# Nanobody mutations at the interface with an MmcQ/YjbR family protein

The target is an MmcQ/YjbR family DNA-binding protein from *Microbacterium*.

Target sequence: MAAIEDVRALGTELERSYPVRVRGRLKFRVGQLVYVAFSLDESVMGFAFPKEEREALVGGDPRKFQMPSTSDLRFNWVHAELAALEPAEARELVVDAWRMVVPNKLARAYDLAHPGGPG

Starting nanobody, numbered sequentially along the chain: EVQLVESGGGLVQPGGSLRLSCTASGMPVTIYKQGWYRQAPGNQRELAATIYITRTITYADSVKGRFTISRDKNTVYLQMNSLKPEDTAVYYCHLRIYRLRGPFANYWGQGTQVTVSS

All structures and binding outcomes here are computed predictions, with no experimental measurements behind them.

## The CDR2 and CDR3 contacts

Trial 1. I53H+L100F makes predicted binding weaker than that of the starting design, the current lead. Originally, I53 in CDR2 rests against target F49 and E53, and L100 in CDR3 against target G60. The variant cannot be placed reliably. Either aromatic ring may fit poorly where an aliphatic side chain sat.

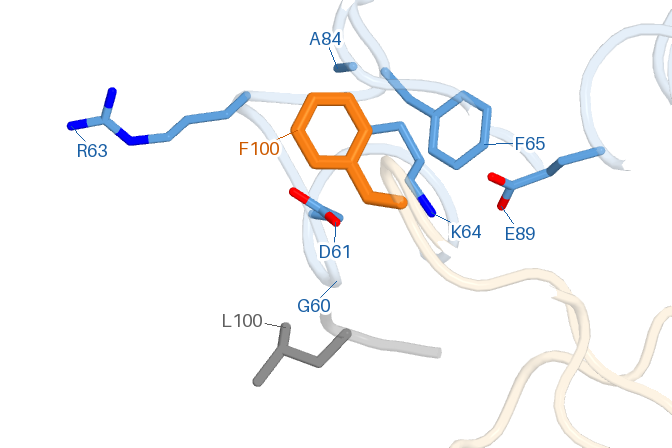
L100F overlaid on the lead's pose near target G60, D61 and K64, with the old side chain gray, the new one orange and target residues blue. Each close-up shows one of several predicted models, with close polar atoms joined by dashes; only those that persist from model to model count as bonds in the text.

Trial 2. If T58E+G102N goes ahead, the current lead is predicted to remain the better binder. T58 in CDR2 touches target R108, D111 and L112 and hydrogen-bonds to D111, while the backbone of G102 in CDR3 bonds to target K64. No dependable pose emerges. Glutamate could repel D111, or asparagine could restrict a loop that needs glycine's flexibility.

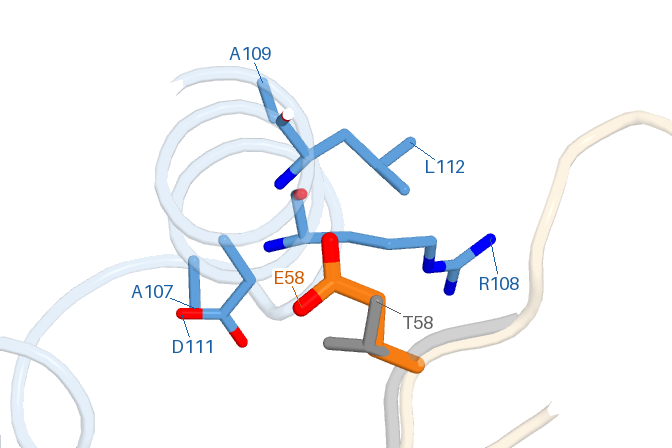
T58E overlaid on the lead's pose near target R108, D111 and L112.

Trial 3. R96V+F104Y in the binder's CDR3 weakens modelled binding. In the lead, R96 forms a salt bridge with target E92, and F104 lies against target E89 and E92. The variant's placement is uncertain. Valine cannot form that bridge, although the added tyrosine hydroxyl may also matter.

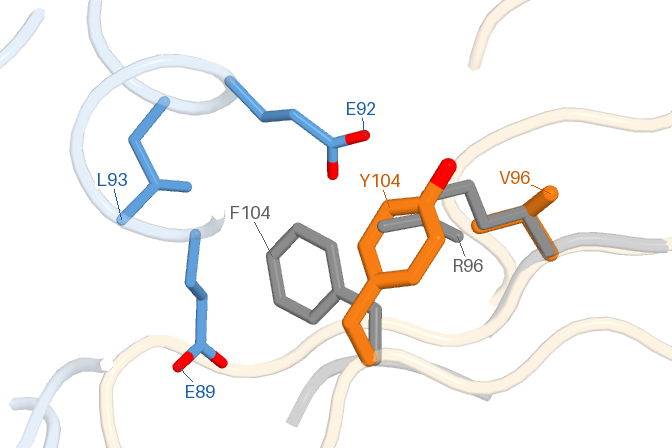
R96V+F104Y overlaid on the lead's pose beside target E89, E92 and L93.

Trial 4. When Y52H is introduced into the current lead, predicted binding holds about steady, and the mutation is not kept. Y52 in CDR2 packs against and hydrogen-bonds to target R99 and D111. The shorter histidine still touches R99 but bonds to target D96. New contacts elsewhere, including a salt bridge from binder R55 to target E52, may offset the losses.

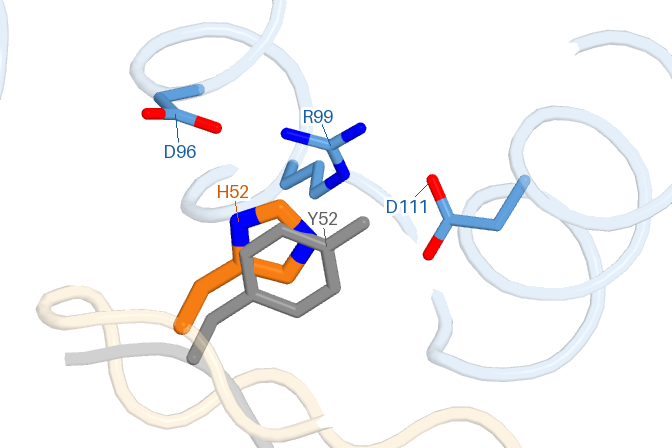
Y52H with target D96, R99 and D111.

Trial 5. With G102T, binding is expected to decrease relative to the current lead. The glycine's backbone hydrogen-bonds to target K64, whereas the variant has no trustworthy pose. A β-branched residue may disfavor the shape CDR3 takes here.

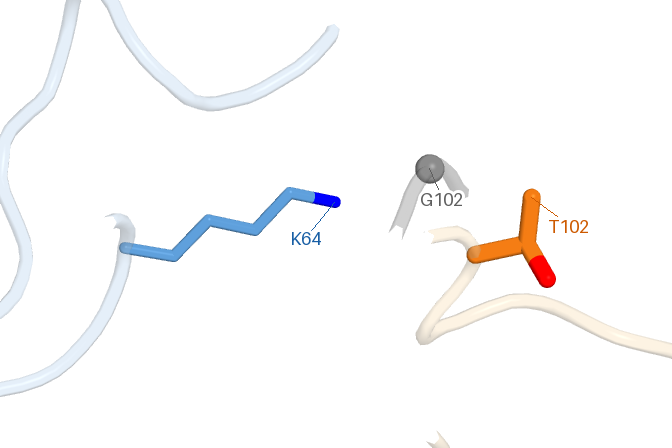
G102T beside target K64.

## CDR1 and CDR2 along target D96–L112

Trial 6. Y32L+T58V makes predicted binding stronger, and the variant becomes the current lead. Y32 in CDR1 touches target D96 and hydrogen-bonds to target R99; leucine makes no persistent contact. V58 retains threonine's packing against target R108 and D111, without the D111 hydrogen bond or L112 contact.

Elsewhere, binder R96 gains packing with target E92 and binder Y98 bonds to target D61, while framework Y37 and W108 leave the target's C-terminal tail. The gain may reflect a resettling of the nanobody, and neither mutation can be credited alone.

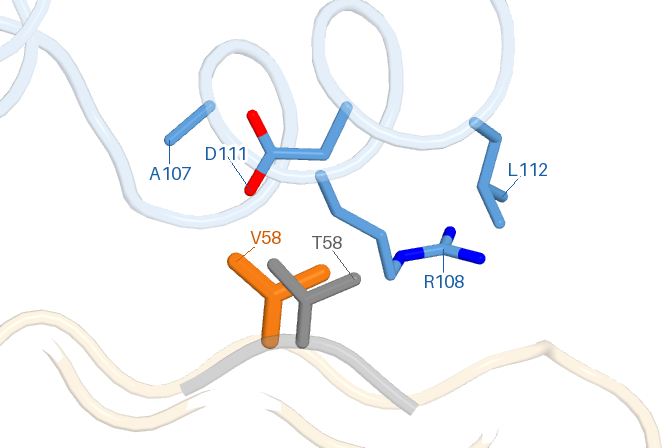
T58V near target A107, R108, D111 and L112.

Trial 7. If T56S goes ahead, the current lead is predicted to be the better binder by far. T56 in CDR2 lies against target R99, and the serine variant finds no reliable pose. Serine retains the hydroxyl, suggesting that threonine's methyl group matters for packing or loop shape.

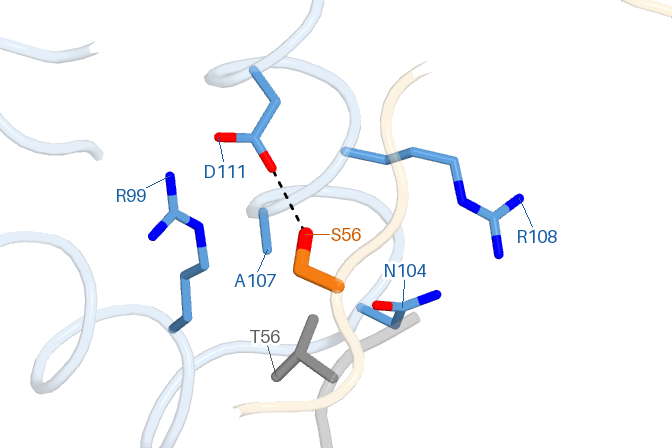
T56S near target R99, N104 and D111.

Trial 8. T54D in the binder greatly strengthens predicted binding and is carried forward into the current lead. At this CDR2 position, threonine touches target D96 and M100, while aspartate touches target P50 and M100. Binder T30, L32 and I53 gain contacts with target L57, F49 and P50, respectively. Binder Y98 loses target D61, and G102 loses its bond to target K64.

Aspartate forms no salt bridge, so the benefit may come from closer seating of CDR1 and CDR2 on this nonpolar patch.

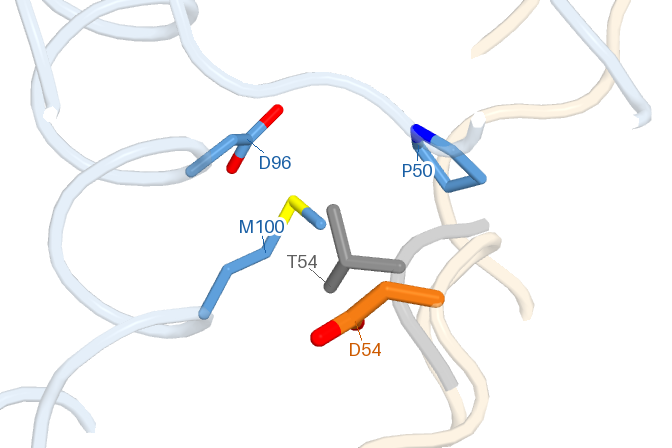
T54D with target P50, D96 and M100.

## CDR3 near target E92

Trial 9. When R96K is introduced into the current lead, modelled binding declines sharply. Arginine packs against target E92 and bridges both E92 and target D96, despite the like charge of target R99 nearby. Lysine keeps only the E92 bridge. Binder Y52 also loses its bond to target R99, and binder T30 and I53 lose target L57 and F49. Arginine's broad guanidinium group may help position the neighboring loops.

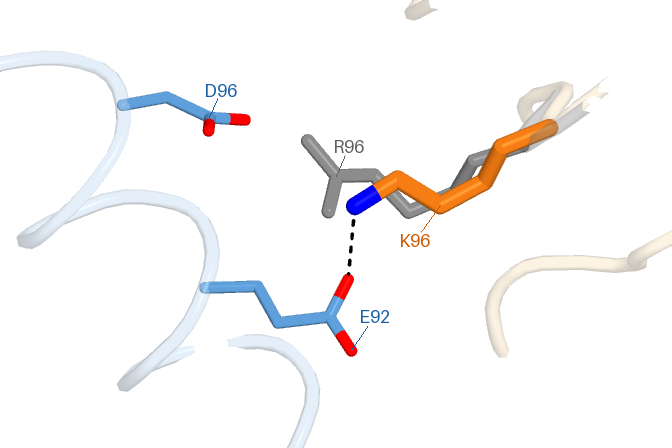
R96K facing target E92 and D96.

Trial 10. With N106H, binding is expected to stay roughly level with the current lead, which is retained. N106 in CDR3 has no lasting target contact. Histidine hydrogen-bonds to target E92, and binder V29 reaches target G60. The new bond may add little because binder R96 already engages E92.

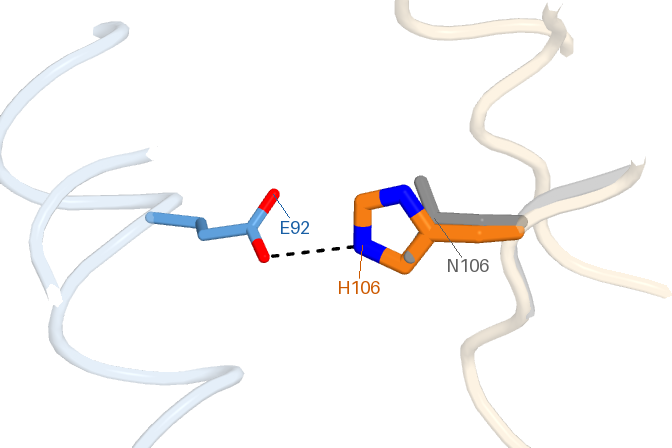
N106H beside target E92.

## The target surface from F49 to G60

Trial 11. T30V+I53N makes predicted binding much weaker. T30 in CDR1 touches target L57, and I53 sits against target F49, P50 and E53. The variant has no credible pose. A polar amide seems poorly suited to the phenylalanine and proline, although T30V could contribute.

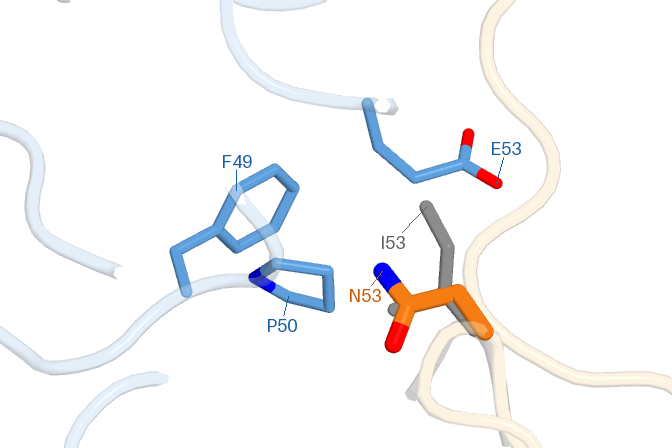
I53N near target F49, P50 and E53.

Trial 12. If I53N+N106H goes ahead, the current lead is expected to remain a far better binder. Again, the isoleucine facing target F49, P50 and E53 is replaced, and no reliable pose results. Since N106H alone is roughly neutral on this lead, I53N is the likelier cause, consistent with a need for nonpolar packing.

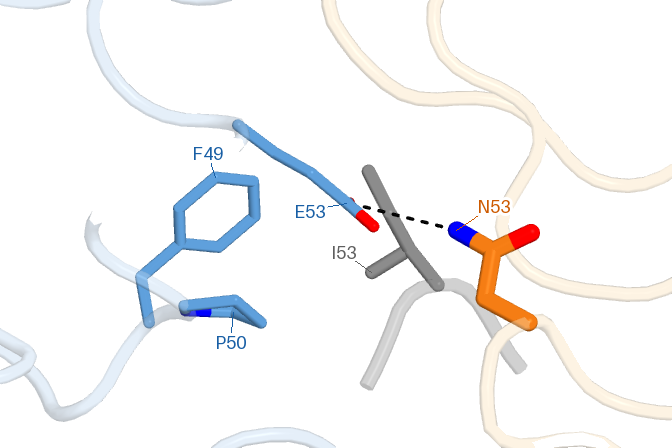
I53N with target F49, P50 and E53.

Trial 13. L100K+G102T in the binder greatly weakens predicted binding. L100 rests on target G60, while G102 has no stable target contact in this lead. The variant's placement is unresolved. G102T is unfavorable by itself in the starting design and may distort CDR3 here too, so lysine's share is unknown.

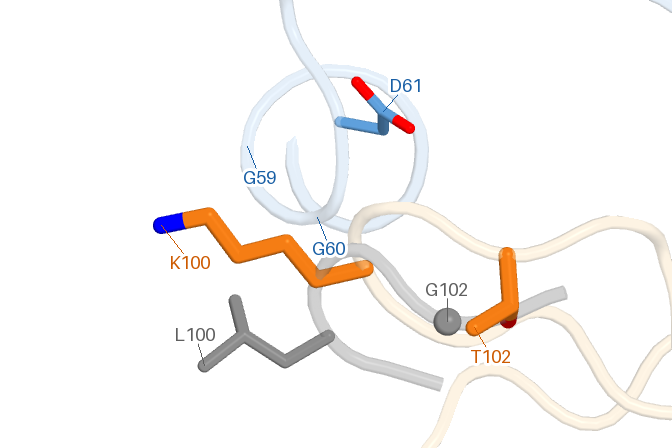
L100K+G102T near target G59, G60 and D61.

## Contacts with the target's helices

Trial 14. When Y52H is introduced into the current lead, predicted binding declines steeply. Histidine keeps tyrosine's packing against target R99 and its bond to target D111, but loses the R99 bond and D111 packing. Binder D54 leaves target P50, and binder Y98 trades target E89 for target D61 and K64. The same mutation is about neutral in trial 4, so its cost appears to depend on the surrounding contacts.

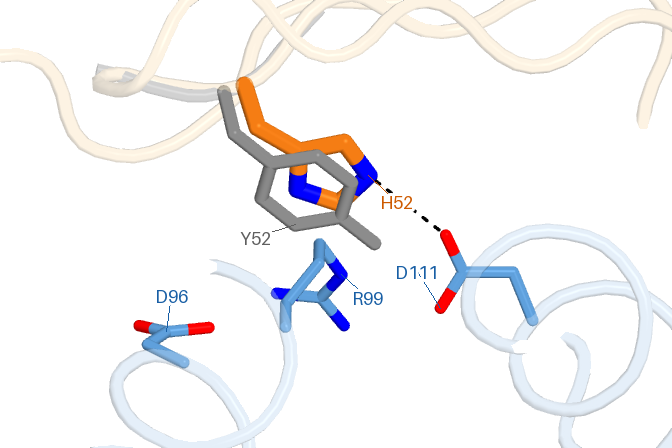
Y52H among target D96, R99 and D111.

Trial 15. With T30V+R96K, binding is expected to fall far below that of the current lead. V30 keeps the contact with target L57 and adds target A56. K96 bridges both target E92 and D96 but lacks arginine's packing against E92. As with R96K alone, binder Y52 loses its bond to target R99 and binder I53 loses target F49. Charge pairing alone therefore seems insufficient at position 96, and the effect of T30V remains unresolved.

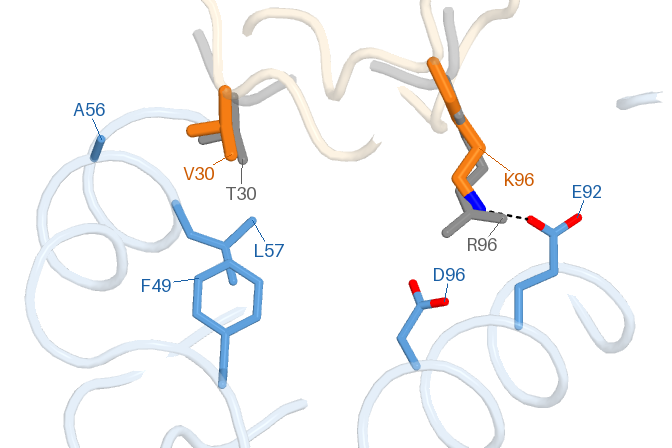
T30V+R96K with target A56, L57, E92 and D96.

Trial 16. Y59L+Y98R makes modelled binding much weaker. Y59 in CDR2 bonds to target R108 through its backbone. Y98 in CDR3 packs against target L57, F65 and E89 and hydrogen-bonds to E89. The variant cannot be positioned with confidence. Arginine may suit this partly hydrophobic site poorly, although leucine could also disturb CDR2.

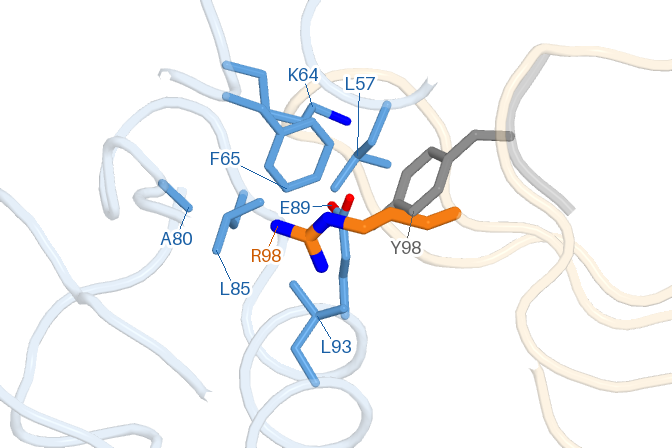
Y98R overlaid on the lead's pose near target L57, F65 and E89.

Trial 17. If L32R+Y52V goes ahead, the current lead is predicted to remain much the better binder. L32 touches target F49, while Y52 packs against and bonds to target R99 and D111. No dependable pose is found. Valine cannot supply those side-chain hydrogen bonds, and arginine puts a charge at a nonpolar contact; either could be responsible.

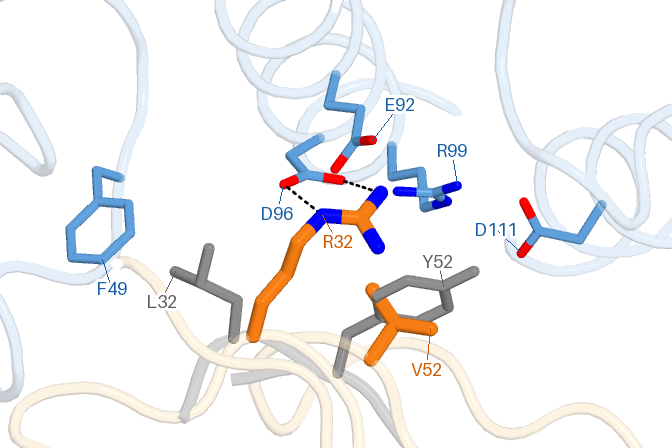
L32R+Y52V near target F49, R99 and D111.

## The interface as a whole

The best design carries Y32L+T54D+T58V. It is predicted to bind far better than the starting nanobody, with a confidently modelled interface.

Final sequence: EVQLVESGGGLVQPGGSLRLSCTASGMPVTILKQGWYRQAPGNQRELAATIYIDRTIVYADSVKGRFTISRDKNTVYLQMNSLKPEDTAVYYCHLRIYRLRGPFANYWGQGTQVTVSS

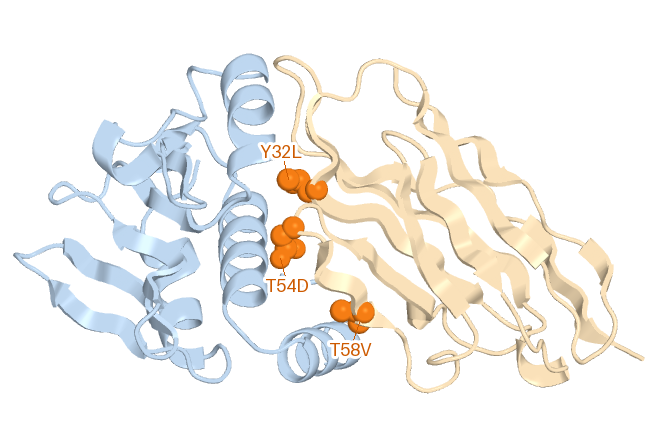
The final complex, with the target pale blue, the binder pale orange and side chains that differ from the start as orange spheres.

The predictions favor nonpolar packing against target F49 and P50, supplied by binder L32 and I53, with aspartate at binder position 54 beside target P50 and M100. Along target R99–D111, they favor tyrosine at binder 52 for packing and hydrogen bonding, and threonine at 56. Valine at 58 is favored together with L32.

In CDR3, the predictions favor arginine at 96 against target E92 and D96, and glycine at 102. Binder Y98, which spans target L57, F65 and E89, also appears worth keeping, as do L100 and F104, although these three are changed only in pairs of mutations.

They disfavor lysine at binder 96, serine at 56, threonine at 102 and, in the final setting, histidine at 52. Polar replacements for I53 also fare poorly in every combination tried. An added hydrogen bond or a preserved charge does not by itself ensure better predicted binding.